Nanobody design against a Streptomyces WXG100 family type VII secretion target

Target sequence: MNDSSVKSGVQALGTAREGVNRIRGNVAALSLGVNGDEGHAFQALFRAWDQQAQKIVQQIDKMTNALEDNRQTARNTSLRHQESIQQQTSQVSAGVFEALT

Starting nanobody sequence: QVQLVESGGGLVQVGGSLRLSCVVSGSVFELFIMGWYRQAPGKRREMVADIDSFGNHTYAGSVKGRFTISRDNAKKTSYLQMNNVKPEDTGVYYCRLISEELYWGQGTQVTVSS

Modelled complex:
């Protein structure tokens, strides 16, 4: 992977992170229009959903760090680094399913 | 409705430290992602850092390792700890609730001197 491709990948991951966080903020703003018991119920559902959304952001951050580490130092590919990314991805998928049920 | 008030700005020497605060009035502060932005004279406003309610955060490359964003949900406050400041850090600093709607404070001036 050359330097230009790594830079483009990091930039794309940054854009994705901003998009996820914009959606999180826009959904949070819906809570401002709902009061009483319905407002509390919405906040609880939002909180559960948002807990899963932040794991996506954490995964983006891990991928970004892995690309930047590869660029700046000798190859930093390790079995444990890749295993950590895969483990987080599995947890996000399971958590999204539970939040929907 | 929602109001944001920044404080803690001022004059700081190169290499010094400064802590900015942003107090948010309004409900549901704890649900929002907090952001800090800055604008130097003659330049566009740029993102500095953000932090969600779980502590997950991002920094602009120019401030990584020197600035730390944090939040206190009980006090409805976001903090920006600025360490090892550089002349390039001079500008007006704004806090924001991240969303498509515009929730900005009035800003606090930070001036880094030699």
């Amino acid at each position: 992977m050359n330097d230009s491709s790594v830079k483009s990948g990091v930039q794309a991951l940054g854009t994705a992170r901003e998009g996820v966080n914009r959606i999180r903020g826009n959904v949070a703003a819906l809570s401002l229009g709902v009061n009483g018991d319905e407002g509390h119920a919405f906040q609880a559902l939002f909180r559960a959903w948002d807990q899963q959304a932040q794991k996506i952001v954490q995964q983006i951050d891990k991928m970004t760090n892995a690309l930047e580490d590869n660029r700046q130092t000798a190859r930093n590919t390790s079995l444990r680094h890749q295993e950590s990314i895969q483990q987080q991805t599995s947890q996000v998928s399971a958590g999204v399913f539970e939040a929907l049920t | 409705q929602v109001q944001l008030v920044e404080s803690g700005g001022g004059l700081v020497q190169v290499g010094g430290s400064l802590r900015l605060s942003c107090v948010v009035s309004g409900s549901v502060f704890e649900l929002f992602i907090m952001g800090w932005y800055r604008q130097a004279p003659g330049k566009r406003r740029e993102m500095v850092a953000d932090i969600d309610s779980f502590g997950n955060h991002t920094y602009a490359g120019s401030v990584k390792g020197r600035f730390t964003i944090s939040r206190d949900n009980a006090k409805k406050t976001s903090y920006l700890q600025m360490n090892n400041v550089k002349p390039e850090d001079t500008g007006v600093y704004y806090c924001r609730l991240i969303s498509e709607e515009l929730y900005w404070g009035q800003g606090t001036q930070v001036t880094v001197s030699s």

The site is a helical surface running from target G14 to Q58, with arginines at 17, 22, 24 and 47 and a small nonpolar patch at A28, A29 and L32. The binder reaches it with CDR1, CDR2 and CDR3. Residues are numbered sequentially along each chain, without an antibody scheme. All structures and binding outcomes here are computed, and none has been tested experimentally.

1. Problem: Predict the effect of binder swaps F54Y and T58W on complex formation. Solution: It is predicted to be strongly disfavoured. In CDR2, F54 packs against target R47, D50, Q51 and Q54, while T58 touches and hydrogen-bonds to target R17. The variant has no reliable pose. Tryptophan adds much more bulk than tyrosine's extra hydroxyl and may crowd the site, but this step cannot separate the two.

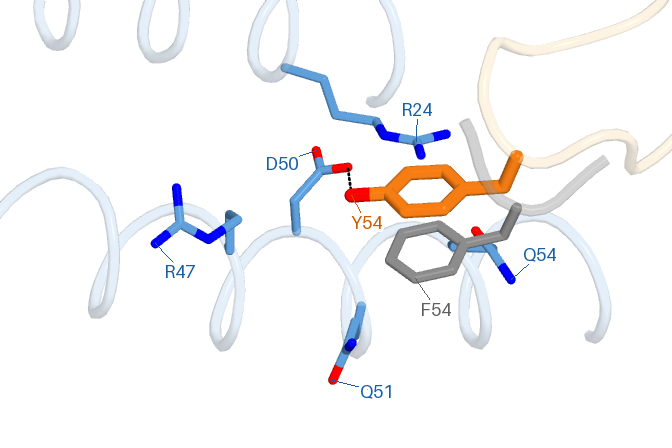
Binder F54Y near target R47, D50, Q51 and Q54, with the old side chain gray, the new one orange and target residues blue. Each close-up shows one of several predicted models, with close polar atoms joined by dashes; the discussion ignores those that don't recur across predictions.

2. Problem: Where does the F32Y, S99N variant stand relative to the running best? Solution: Far behind in predicted binding. Binder F32 in CDR1 rests on target A28 and A29, and S99 in CDR3 lies against target G25. Such small target residues let a binder approach closely, so either enlarged side chain might lack room. No convincing placement emerges.

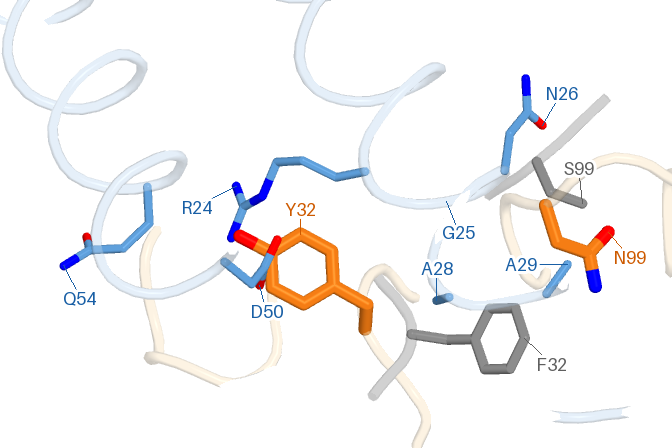
Binder F32Y and S99N overlaid on the earlier pose, near target G25, A28 and A29.

3. Problem: Should I prioritize F32I with N56T when choosing binders to make? Solution: No, predicted binding falls sharply. Isoleucine replaces the flat ring on target A28 and A29 with a branched chain, while binder N56 in CDR2 only grazes target Q54 and Q58 before its swap. The ring's closer contact makes it the likelier loss, though the variant's uncertain pose cannot confirm this.

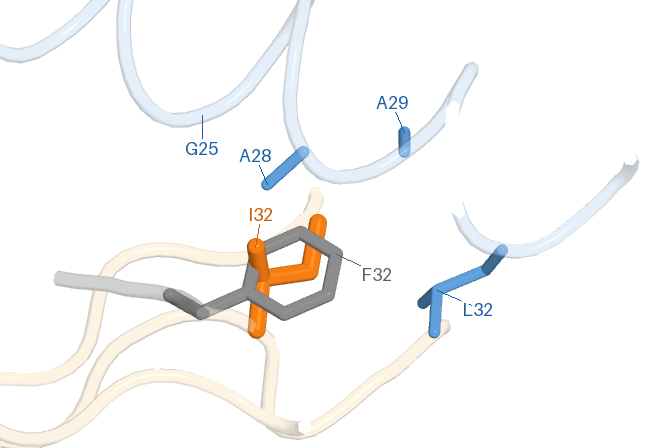
Binder F32I near target G25, A28, A29 and L32.

4. Problem: Could you check whether L31I is a better binder than the running best? Solution: No, it is predicted to be poorer. Binder L31 in CDR1 packs against target Q43 and F46, and with isoleucine the binding position becomes unclear. The two side chains are isomers, but isoleucine branches closer to the backbone, which suggests that shape matters here beyond hydrophobicity.

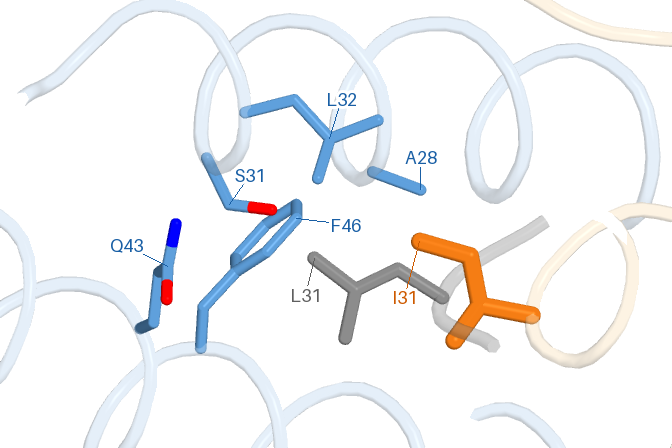
Binder L31I near target L32, Q43 and F46.

5. Problem: What do H57D and T58I do to complex formation? Solution: They are predicted to disfavour it heavily. Binder H57 in CDR2 has no persistent target contact, so the contacts say little about that swap. Isoleucine at 58 lacks threonine's hydroxyl and cannot reproduce its hydrogen bonding near target R17. Without a dependable pose, the blame stays unassigned.

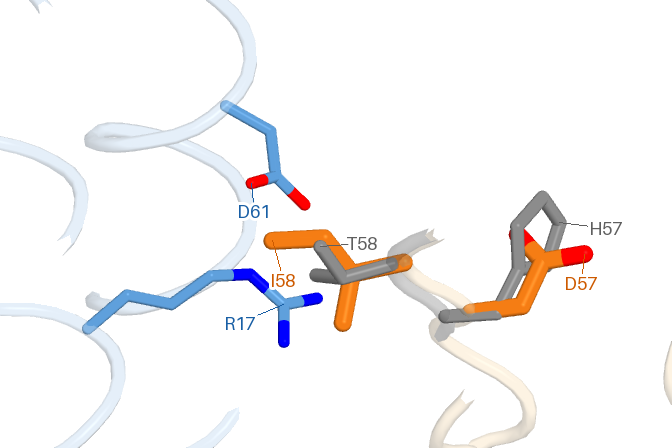
Binder T58I and H57D overlaid on the earlier pose, near target R17 and D61.

6. Problem: How does the F32W, F54H variant compare with the running best? Solution: It is predicted to trail by a wide margin. Tryptophan enlarges the ring over target A28 and A29, while histidine puts a smaller, more polar ring against target R47, D50, Q51 and Q54. The complex no longer settles into a clear arrangement, so keeping both positions aromatic is apparently insufficient.

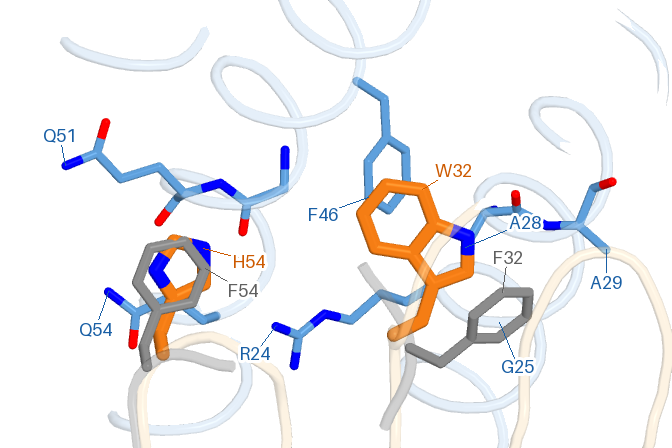
Binder F32W and F54H overlaid on the earlier pose, near target A28, A29, D50 and Q54.

7. Problem: Is L31I with N56T worth prioritizing? Solution: No, expected binding drops steeply. The variant alters the leucine against target Q43 and F46 and shortens the asparagine near target Q54 and Q58, leaving no trustworthy pose. Since L31I alone costs less in step 4, N56T may add a penalty despite the lightness of the original contact.

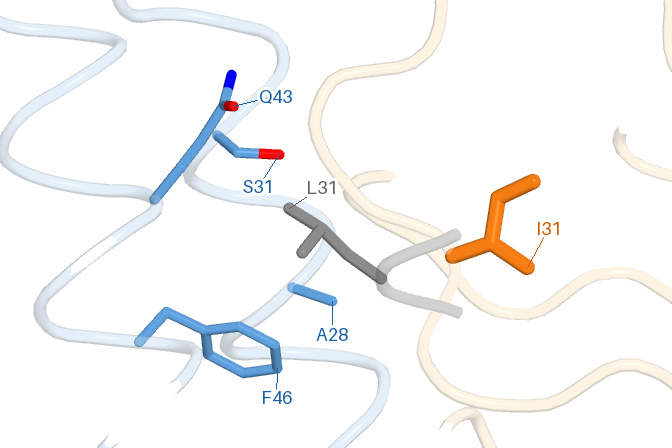
Binder L31I overlaid on the earlier pose, near target S31, Q43 and F46.

8. Problem: My supervisor asks whether F32V is a better binder than the running best. Is it? Solution: No, it is predicted to be much poorer. Valine remains nonpolar but offers far less surface to target A28 and A29, and the variant cannot be placed with confidence. This lone swap shows that binder position 32 is sensitive, plausibly because phenylalanine's broad face covers both alanines.

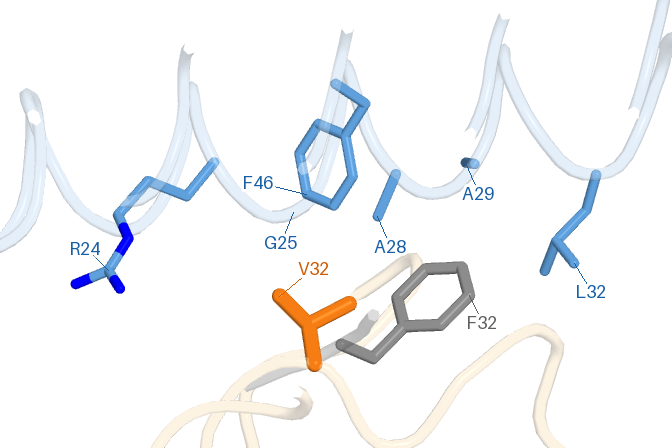
Binder F32V near target A28, A29, L32 and F46.

9. Problem: Predict the effect of E30Q on complex formation. Solution: It is predicted to be strongly disfavoured. Binder E30 in CDR1 only brushes target R47, yet the glutamine variant has no well-defined pose. So light a contact does not explain the size of the loss. The swap keeps roughly the same shape while removing a negative charge, so attraction to the arginine may matter.

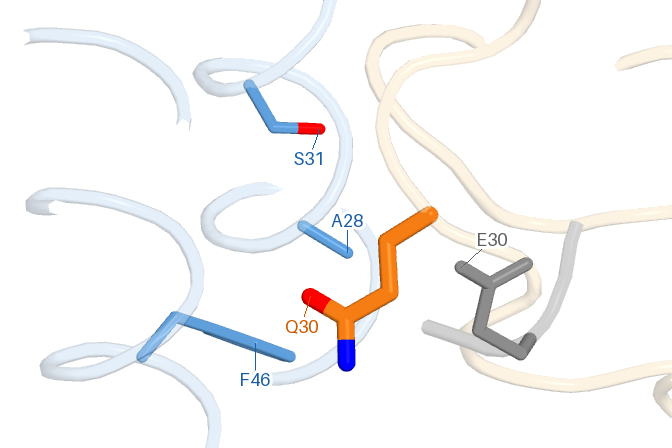
Binder E30Q overlaid on the earlier pose, near target A28, S31 and F46.

10. Problem: Where does the H57E, T58E variant stand against the running best? Solution: Far behind, by prediction. Binder H57 has no lasting contact to lose, and glutamate at 58 could in principle trade threonine's hydrogen bond for a salt bridge with target R17. No credible pose supports that idea. Target D61 is also nearby and might repel the added acids.

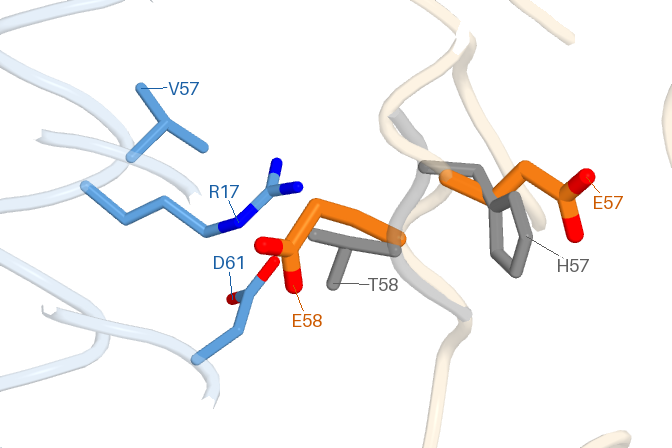
Binder T58E and H57E overlaid on the earlier pose, near target R17, V57 and D61.

11. Problem: Should I prioritize F54Y with E100N? Solution: Yes, predicted binding rises, and this becomes the running best. Binder Y54 packs against and hydrogen-bonds to target D50, replacing phenylalanine's broader contact with a polar one. In CDR3, E100 gives up its packing and salt bridge with target R22 and its backbone hydrogen bond to target N26, and N100 touches target A29 instead. Neither swap can take sole credit, but tyrosine's acceptability here points to T58W as the trouble in step 1.

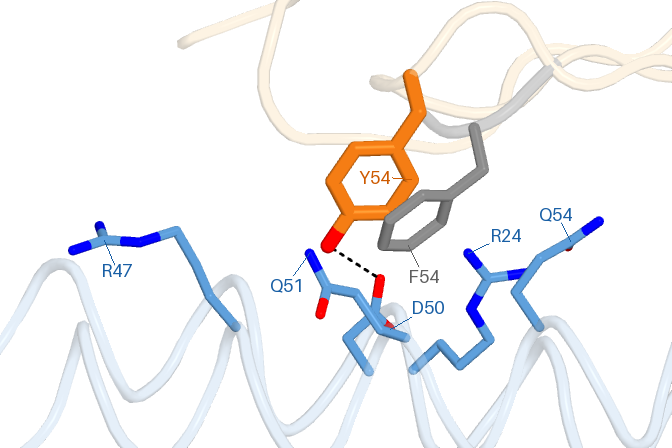
Binder F54Y near target R24, R47, D50, Q51 and Q54.

12. Problem: Would adding D50N and S99W give a better binder than the running best? Solution: No, a far poorer one is predicted. Neutralizing binder D50 in CDR2 removes its salt bridge with target R17. Binder S99, now only skimming target R22, G25, N26 and A29, becomes the largest side chain. Lost attraction, crowding or both could explain why the pose is unresolved.

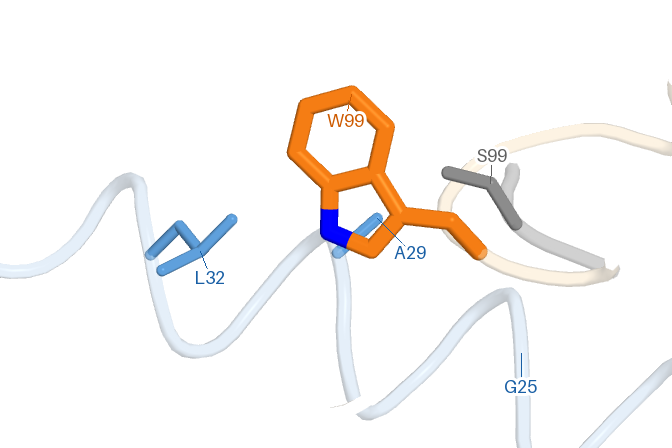
Binder S99W overlaid on the earlier pose, near target G25, A29 and L32.

13. Problem: How do F32T and N100L affect complex formation? Solution: They are predicted to hinder it greatly. Binder F32 now covers target L32 as well as A28 and A29, a nonpolar patch that small, polar threonine seems ill suited to. Leucine replaces the amide beside target A29, but with no reliable pose its own effect is unknown.

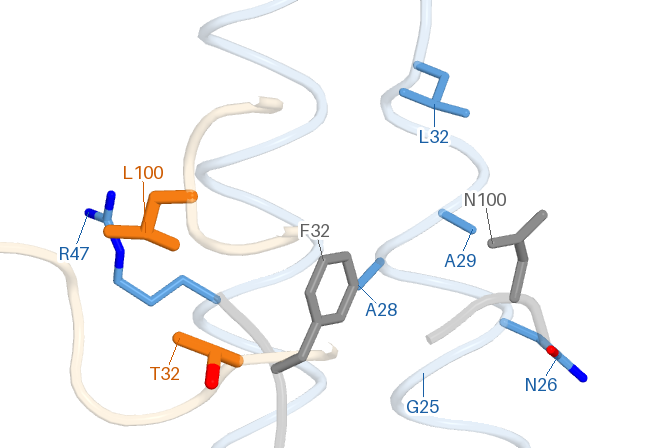
Binder F32T and N100L near target N26, A28, A29 and L32.

14. Problem: Where does T58K stand relative to the running best? Solution: Ahead in predicted binding, so it is carried forward. Binder T58 packs against and hydrogen-bonds to target R17 and D61, whereas K58 keeps only packing against R17. That local change does not explain the gain, especially between like charges. Elsewhere, binder E30 gains a salt bridge with target R47, binder L31 packs on that same arginine, and binder D52 packs on target R24. Binder N56 and I98 lose packing against target Q54 and N21, respectively. The benefit may come from a shift in how the whole nanobody sits.

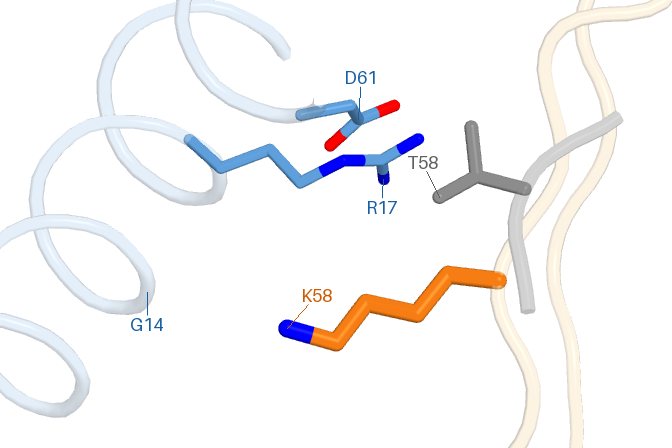
Binder T58K near target G14, R17 and D61.

15. Problem: Does F32T alone deserve priority? Solution: No, predicted binding falls a long way. Removing the ring from target A28, A29 and L32 again leaves the pose in doubt. As with valine in step 8, a short side chain probably cannot cover the patch, and this swap could account for step 13 without N100L.

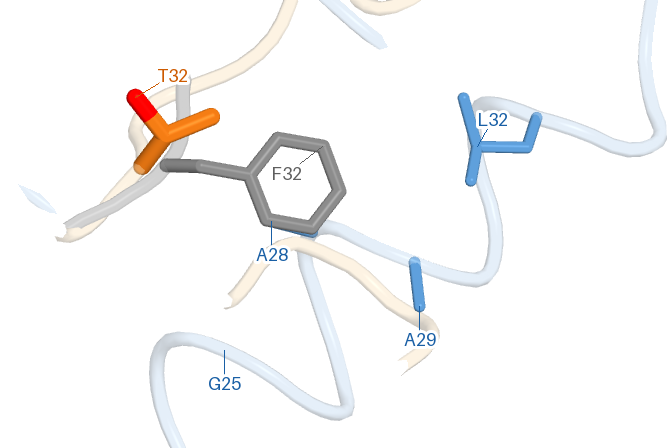
Binder F32T overlaid on the earlier pose, near target A28, A29 and L32.

16. Problem: Please check whether L31V with N100W is a better binder than the running best. Solution: No, it is predicted to be much poorer. Binder L31 now packs against target F46 and R47, which valine may be too short to reach. Binder N100 lies against target R22 and N26, with a backbone hydrogen bond to N26 that a bulky indole might disturb. No clear pose distinguishes these possibilities.

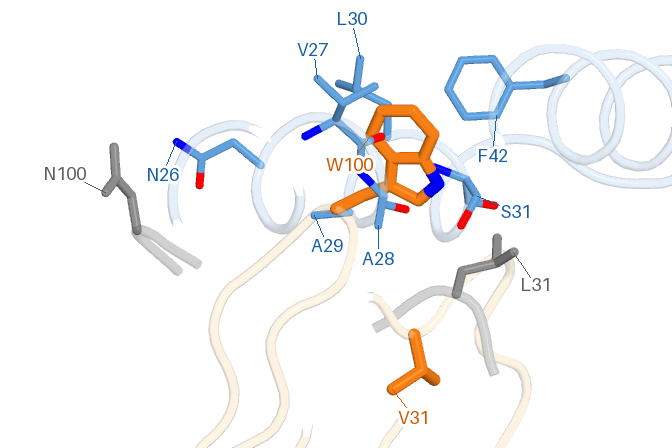
Binder N100W and L31V overlaid on the earlier pose, near target N26, A29, S31 and F42.

The overall best comes from step 14 and carries F54Y, T58K and E100N. It is predicted to bind far better than the starting design, with a confidently modelled interface.

Final nanobody sequence: QVQLVESGGGLVQVGGSLRLSCVVSGSVFELFIMGWYRQAPGKRREMVADIDSYGNHKYAGSVKGRFTISRDNAKKTSYLQMNNVKPEDTGVYYCRLISNELYWGQGTQVTVSS

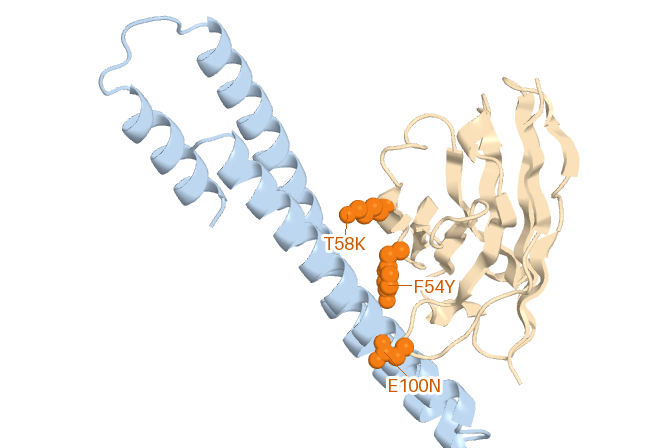
The whole final complex, with the target pale blue, the binder pale orange and side chains that differ from the start as orange spheres.

The predictions favour a binder that combines closely fitted nonpolar side chains with acids facing the target's arginines. Binder F32 covers target A28, A29 and L32, helped at L32 by binder V2 and Y103. Binder L31 meets target F46 and R47, and binder I33 meets target N21 and R24. Binder E30, D50 and D52 form salt bridges with target R47, R17 and R24, respectively. An acid for target R22 appears dispensable, since the final design has none and even places binder R96 nearby.

In CDR2, the favoured design has tyrosine at 54, packed against target D50, Q51 and Q54 and now hydrogen-bonded to the Q51 backbone. Binder N56 hydrogen-bonds to target Q54, and lysine at 58 lies along target R17. In CDR3, compact polar S99 and N100 allow backbone hydrogen bonds with target R22 and N26.

The clearest things to avoid, each predicted to weaken binding on its own, are shrinking binder F32, changing L31 to isoleucine and neutralizing E30. The predictions also lean against neutralizing binder D50, changing N56 or H57, and adding bulk at 99 or 100, though those swaps appear only in pairs.